Side-chain swaps in a minibinder against a Pedobacter intein-encoded DNA endonuclease-like protein

Target sequence: MSNATSLPFEICTKVISEVEVGEVVANLGKILEIEEAPQAYCLVIERLGEKQVIKFEKHTLLILISNENVIHMNMEGEI

Starting binder, 86 residues: DEELIRRLEALIARLQELIRALDTNAIFQPGSFHPFTDEERARLPKDYKIVDVSGLREEAKQVLRRLIAFVRRMLEAARRALAAQQ

In silico complex, binder last:
Amino acid sequence: MSNATSLPFEICTKVISEVEVGEVVANLGKILEIEEAPQAYCLVIERLGEKQVIKFEKHTLLILISNENVIHMNMEGEI
Amino acid sequence: DEELIRRLEALIARLQELIRALDTNAIFQPGSFHPFTDEERARLPKDYKIVDVSGLREEAKQVLRRLIAFVRRMLEAARRALAAQQ
């Protein structure tokens, strides 16, 4: 728990051509690898200790979040 | 403090905008996802999983709704703290 008066996270969107390794996509996970292809981008993401892959069309907008802990809370079974 | 309250309110508004963007297909449009071919699947390391894209847009909205609920609890606490100082 932070004692500071700062926000718990920040959130934004980026077009997929602008995302970088290490950024966290909301509800997916942290980007580990990015591979550009003629018609798509392939992301490797880390989610709950697994490597998962997804392909997006170019120009896809992704939702990014600045606090990886918030994503883990949502994905690890908050029950 | 008033600055924190203002920033929390703005964060909630931003999250609500993102939910509306998902509802209008401005984000994760139909066709935003590409399938993997059988050849591509065969080349993947065995430990890798392909994301199931069905329902991914609804999952994103649920994440945003849970984040809104979390931020609202912080906002309520901040408002109580400010009121106690006045």
């Amino acid at each position: 728990m932070s004692n500071a008066t700062s926000l718990p996270f920040e959130i934004c969107t980026k077009v997929i051509s602008e995302v970088e390794v290490g950024e966290v996509v909301a509800n997916l996970g942290k980007i580990l690898e990015i591979e550009e292809a003629p018609q798509a981008y392939c992301l490797v993401i880390e989610r709950l200790g697994e490597k998962q892959v997804i392909k997006f069309e170019k120009h896809t907008l992704l939702i990014l979040i600045s606090n990886e802990n918030v994503i883990h809370m949502n994905m690890e079974g908050e029950i | 403090d008033e600055e924190l309250i203002r920033r929390l309110e703005a964060l909630i508004a931003r999250l609500q905008e993102l939910i509306r963007a998902l509802d209008t297909n401005a984000i994760f449009q139909p066709g935003s996802f590409h399938p993997f071919t059988d050849e591509e699947r065969a080349r993947l390391p065995k430990d890798y999983k392909i994301v199931d894209v069905s329902g991914l847009r609804e999952e994103a909205k649920q994440v945003l709704r849970r984040l809104i609920a979390f931020v609202r609890r912080m906002l309520e606490a901040a408002r109580r703290a400010l009121a106690a100082q006045q």

The site spans several target strands and the N-terminal loop. The binder's first and third helices flank target F9, while the stretch between them pairs backbone to backbone with the strand at target K51 to E57. All structures and outcomes here are computed, not measured. Each variant is built on the reference, the best design so far, and its swaps are kept only if it becomes the new reference. Residues belong to the binder unless marked as the target's.

The first variant combines H34D and K49N. H34 contacts target Q39, A40, K55 and E57, and K49 forms a salt bridge with target E50. Predicted affinity is about unchanged. D34 only grazes target K55, while N49 hydrogen-bonds to target E50 and keeps the backbone pairing, suggesting that the salt bridge is dispensable.

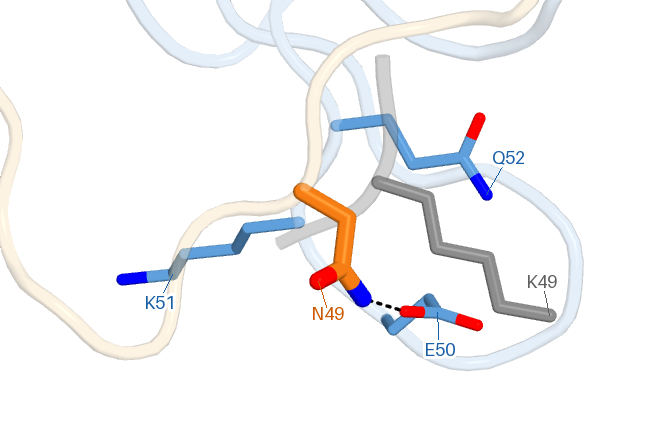
K49N beside target E50, K51 and Q52, with the old side chain gray, the new one orange and target residues blue. Dashes in these pictures mark polar contacts in a single prediction; the discussion ignores those that don't recur across predictions.

Next come S32N and F70I. S32 shares a backbone hydrogen bond with target E57, and F70 rests against target P8 and F9. The pair is expected to enhance affinity and becomes the reference. N32 keeps the bond and adds contact with target T60, while I70 gives up the ring's packing. The added contact may help, though neither swap is tested alone.

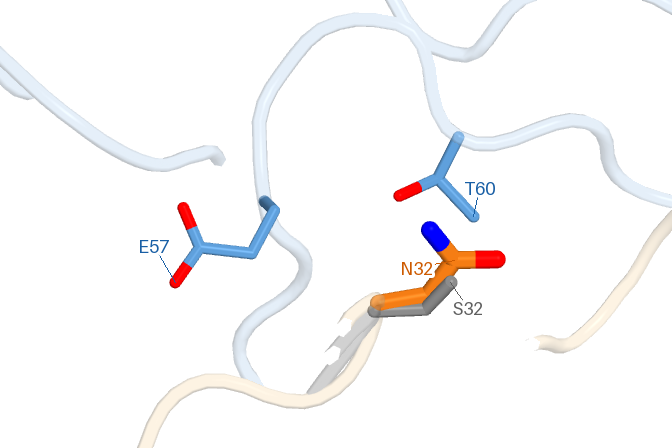
S32N with target E57 and T60.

L18F and N32A alter a leucine touching target I11 and the asparagine at target E57 and T60. This variant is expected to reduce affinity. F18 spreads onto target C12, T13 and I63, and A32 loses target T60. Either that loss or a poorly fitting ring could be responsible.

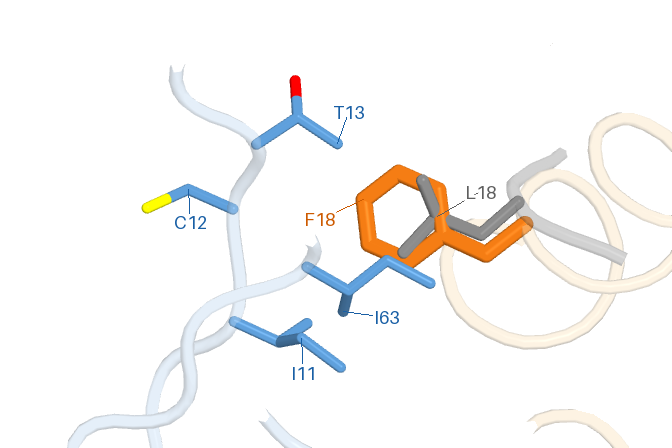
L18F with target I11, C12, T13 and I63.

Another variant joins L18F to H34G and L44Y. L18 touches target I11, H34 hydrogen-bonds to target K55, and L44 meets target V53. A large reduction in affinity is expected. F18 spreads as before and Y44 adds target V44, but G34 loses its bonds and N32 releases target E57 and T60. Since D34 loses similar contacts harmlessly, the wider loosening around a flexible glycine is a likelier culprit, perhaps alongside the bulky rings.

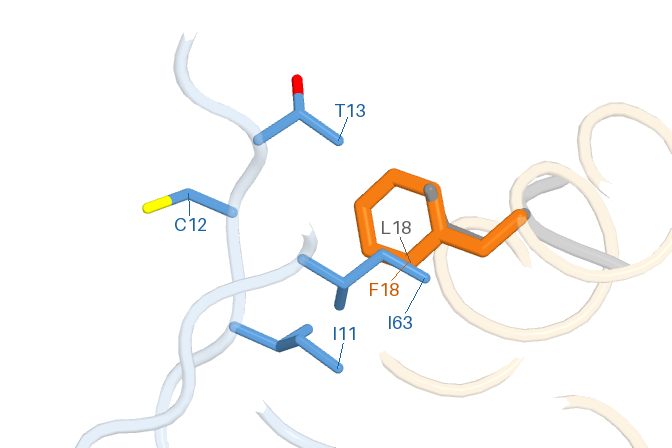
L18F in this variant, beside target I11, C12, T13 and I63.

L11F, R14M and E59Y come together. L11 sits against target P8 and F9, R14 skims target I11 to T13, and E59 pairs with the charge of target R47. The swaps are expected to reduce affinity. F11 and M14 reach target I11 and Y59 meets target N27, but the salt bridge goes, and R7 and L8 leave target L7. The first helix may be seated less well.

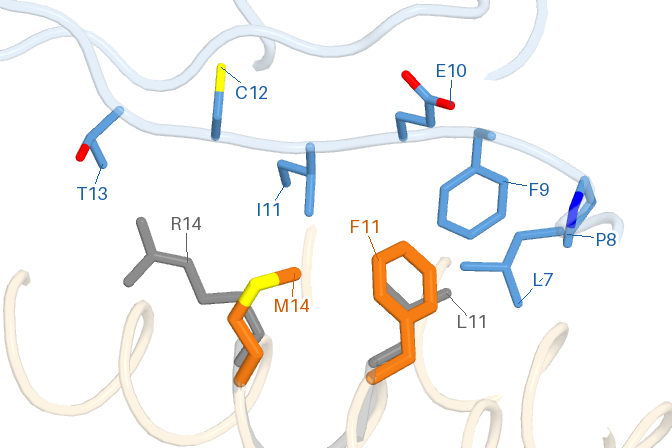
L11F and R14M along target L7 to T13.

V63F and A77R replace a valine touching target A26 and an alanine with no lasting contact. Affinity is expected to hold roughly level. F63 adds target N27, I65, I71 and N74, while R77 stays unengaged. Losses elsewhere, including the L56 backbone bond to target N27, may cancel the extra packing.

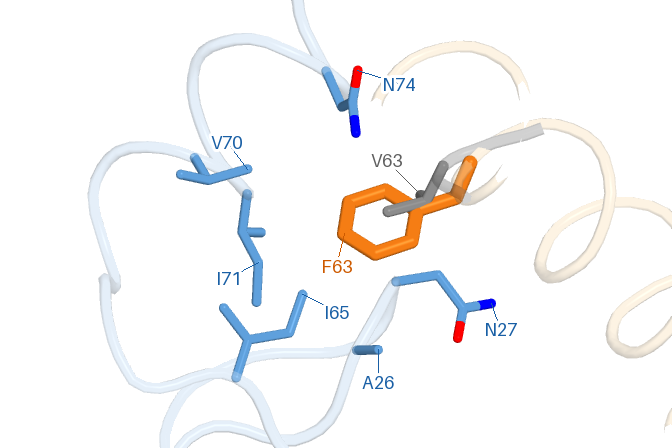
V63F among target A26, N27, I65, I71 and N74.

With A60L and R66N, the old residues touch target N27 and N74, respectively. Little change in affinity is predicted. L60 extends to target I63 and N66 hydrogen-bonds to target N74. Both keep their original partners, which may explain the tolerance.

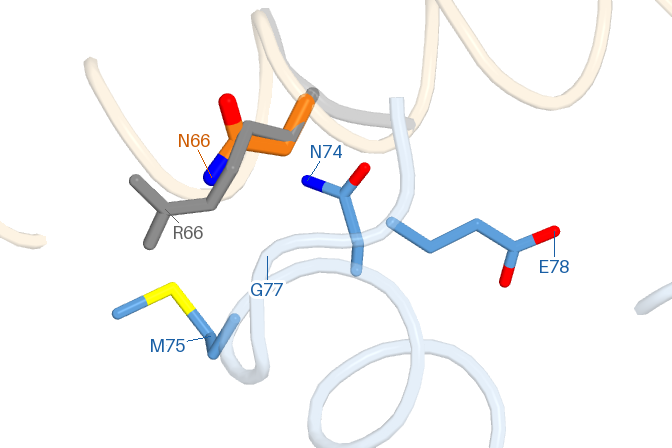
R66N near target N74 and M75.

N32H is then paired with V51S. N32 contacts target E57 and T60, and V51 lies against target Q52 and I54. The expected result is reduced affinity. H32 keeps its contacts and S51 gains a hydrogen bond to target Q52, but binder V53 leaves target I54. A small polar residue is probably a poor partner for this nonpolar patch.

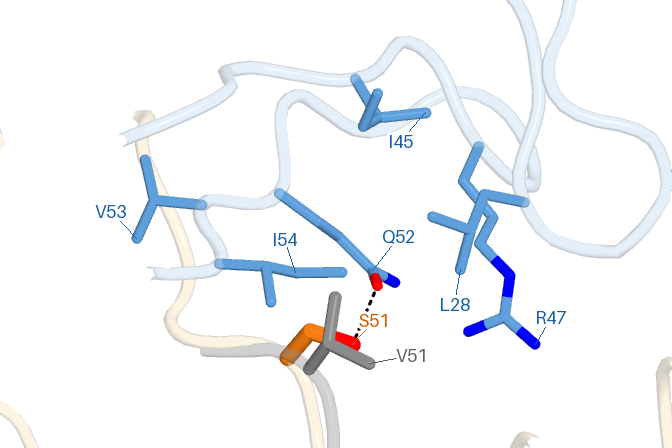
V51S with target Q52, V53 and I54.

F33I, H34I and K49R all lie along the paired strand. F33 touches target I54 and F56, H34 target A40, K55 and E57, and K49 target E50. Together they are expected to enhance affinity, and all three join N32 and I70 in the reference. I33 keeps its partners, I34 lies across target K55, F56 and E57, and R49 retains only its backbone bonds. Beta-branched isoleucine favors an extended backbone and may steady the pairing, though the credit cannot be divided.

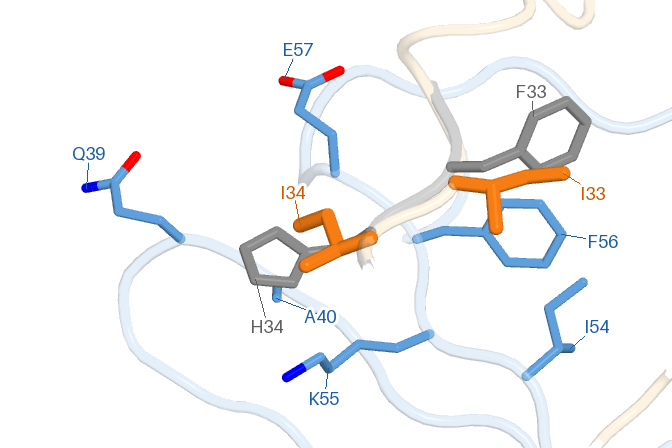
H34I and F33I along target I54 to E57.

I34Y, L44I and V51F follow. I34 covers target K55 to E57, L44 touches target V53, and V51 nestles among target I45 and Q52 to I54. This set is expected to reduce affinity sharply. Y34 trades target F56 for target A40, I44 nearly loses target V53, and F51 turns toward target L28 and R47. F36, I50 and L56 also shed contacts, suggesting that the new shapes disturb a close fit.

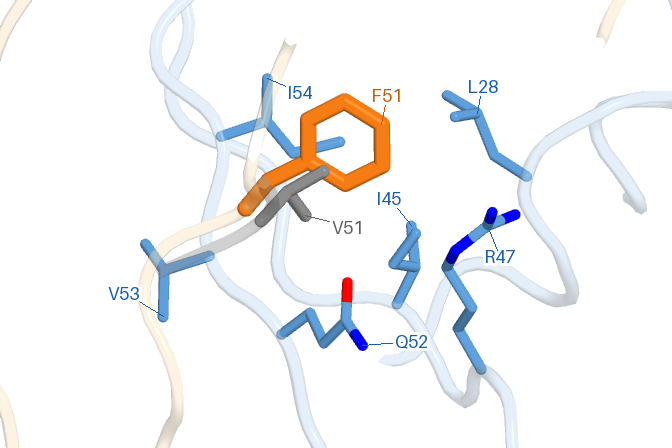
V51F among target L28, I45, R47 and I54.

I27R and Q29A change an isoleucine on target L61 and I63 and a glutamine without a stable partner. Modelled affinity stays about the same. R27 loses target I63 but hydrogen-bonds to the backbone of target H59 and L61, plausibly an even trade. A29 remains free.

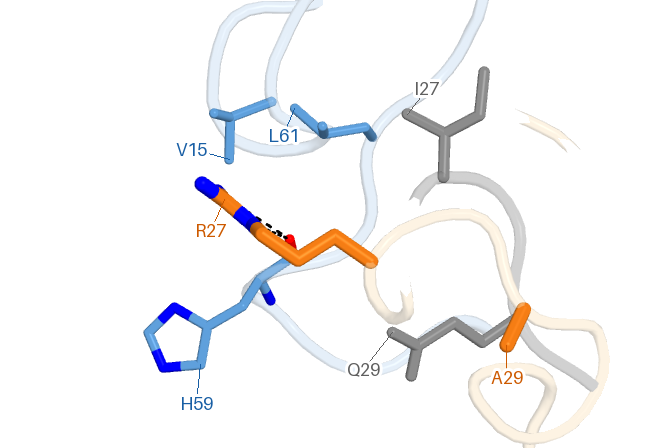
I27R and Q29A near target V15, H59 and L61, with the old binder overlaid on the new pose.

Q29A also appears with D47G and M74S. Q29 is unengaged, D47 brushes target K51, and M74 leans on target P8. No appreciable shift in affinity is expected. A29 and G47 add no contacts and S74 hardly reaches target P8, so that contact seems to matter little.

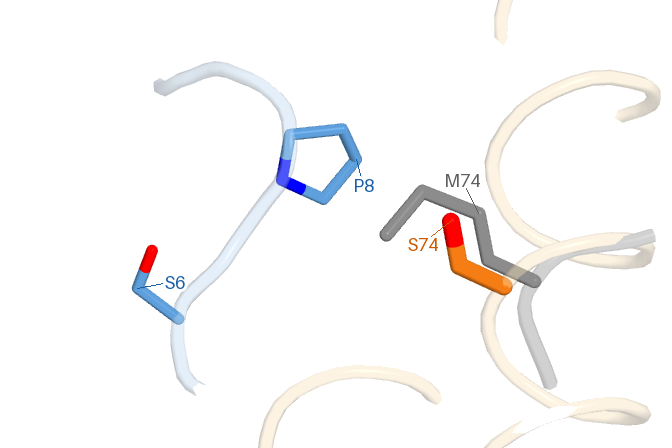
M74S near target S6 and P8.

Another pairing puts Q29A, at that free position, with V71A, whose valine touches target F9. Predicted affinity is essentially unchanged. A71 makes only glancing contact, perhaps tolerable because L11, L15 and L67 still cover the ring.

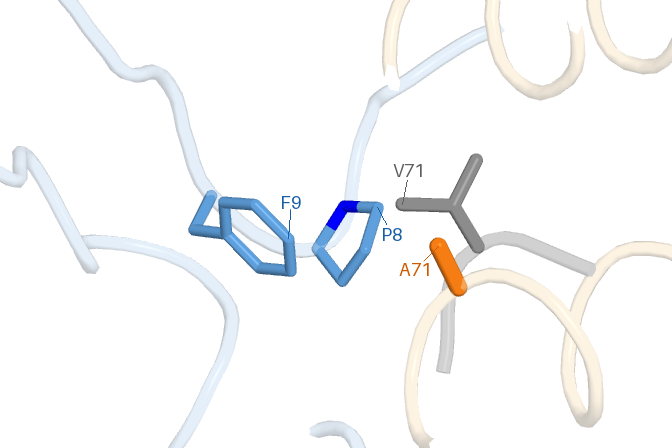
V71A beside target P8 and F9.

F28H and E40Y replace a ring against target F56 and L62 and a salt bridge to target K55. They are expected to reduce affinity. H28 holds no consistent contact, and Y40 merely skims target C42 and V53. Lost hydrophobic burial and lost charge pairing could each contribute.

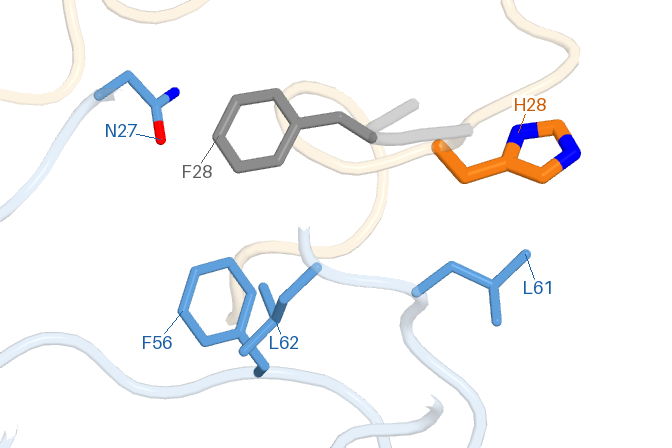
F28H with target N27, F56, L61 and L62.

In the variant carrying L18F, F28T and I34R, the old residues touch target I11, target F56 and L62, and target K55 to E57, respectively. Affinity is expected to fall steeply. F18 again broadens its contacts and R34 forms a salt bridge with target E57, but T28 disengages. As with H28, losing the phenyl ring's burial is a plausible cost, though L18F is also suspect.

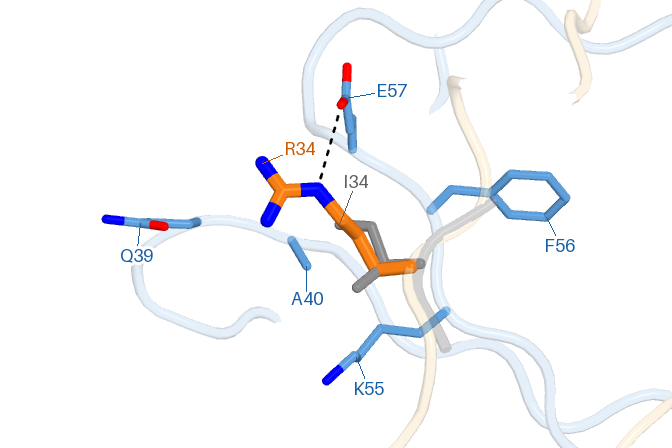
I34R beside target K55, F56 and E57.

L11M and V63E alter the leucine on target P8 and F9 and a valine now only loosely near target A26, I71 and N74. Reduced affinity is expected. M11 adds target L7 while L8 loses it, echoing the F11 variant. E63 touches target A26, possibly placing a charge in poorly suited nonpolar surroundings.

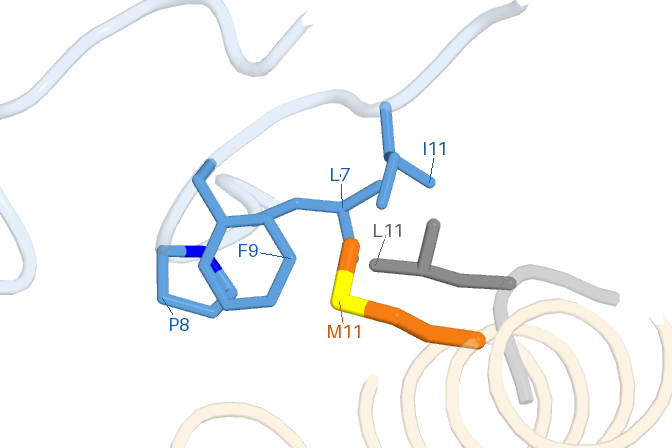
L11M with target L7, P8, F9 and I11.

L11Y is combined with Y48F and I70V. L11 contacts target P8 and F9, Y48 hydrogen-bonds to target E33, and I70 touches target N74. The combination is expected to reduce affinity. F48 keeps its packing but lacks the bonding hydroxyl, V70 recedes, and Y11 meets target L7 as R7 and L8 leave it. The lost bond and the disturbed helix are both plausible causes.

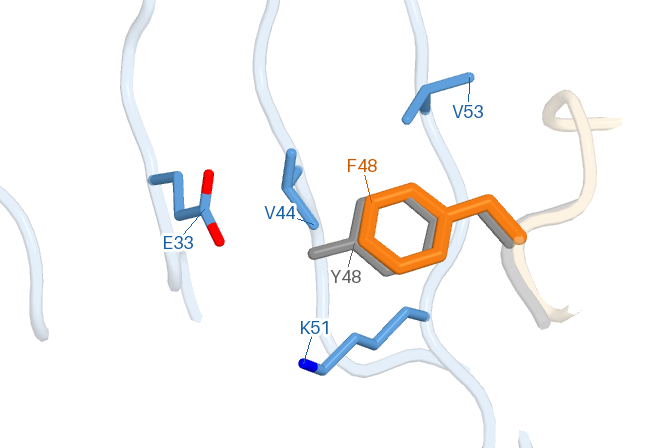
Y48F with target E33, V44, K51 and V53.

L15Y, Y48E and R66Y touch separate regions. L15 lies on target F9 and I11, Y48 bonds to target E33, and R66 meets target N74. These swaps are expected to reduce affinity. Y15 hydrogen-bonds to the backbone of target F9, but neither it nor L11 still packs against that residue. Y66 moves to target V70, M73 and M75, and E48 sits near the like-charged target E33. Repulsion and poorer helix packing probably share the blame.

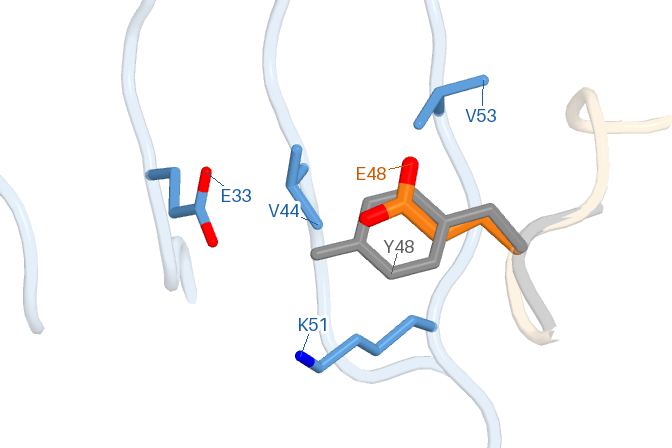
Y48E with target E33, V44, K51 and V53.

The best design overall carries S32N, F33I, H34I, K49R and F70I. Its interface is confidently predicted, and together these swaps are expected to enhance affinity over the start.

Final sequence: DEELIRRLEALIARLQELIRALDTNAIFQPGNIIPFTDEERARLPKDYRIVDVSGLREEAKQVLRRLIAIVRRMLEAARRALAAQQ

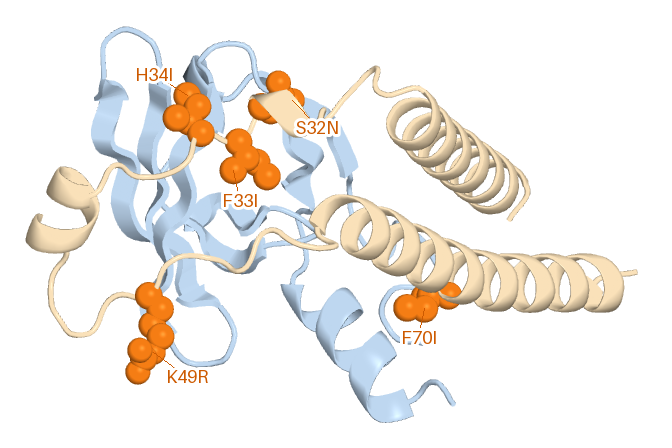
The final complex, with the target pale blue, the binder pale orange and side chains that differ from the start as orange spheres.

The predictions favor a binder that pairs with target K51 to E57 through the backbones of positions 32, 34, 49 and 51. The preferred side chains there are asparagine at 32, isoleucine at 33 and 34, and valine at 51, while 49 accepts several polar residues. Around that strand, they favor F28 against target F56 and L62, Y48 bonded to target E33, and acids at 40 and 59 facing target K55 and R47. Leucines at 11, 15 and 18 suit the surface around target F9 and I11.

Positions 27, 29, 47, 60, 71, 74 and 77 tolerate the swaps tried. The predictions disfavor aromatic rings at 11, 15, 18 or 51, polar residues at 28 or 51, glycine at 34, and an acid at 48, even when a swap adds contacts. Because every variant changes several residues, each single-position preference remains an inference.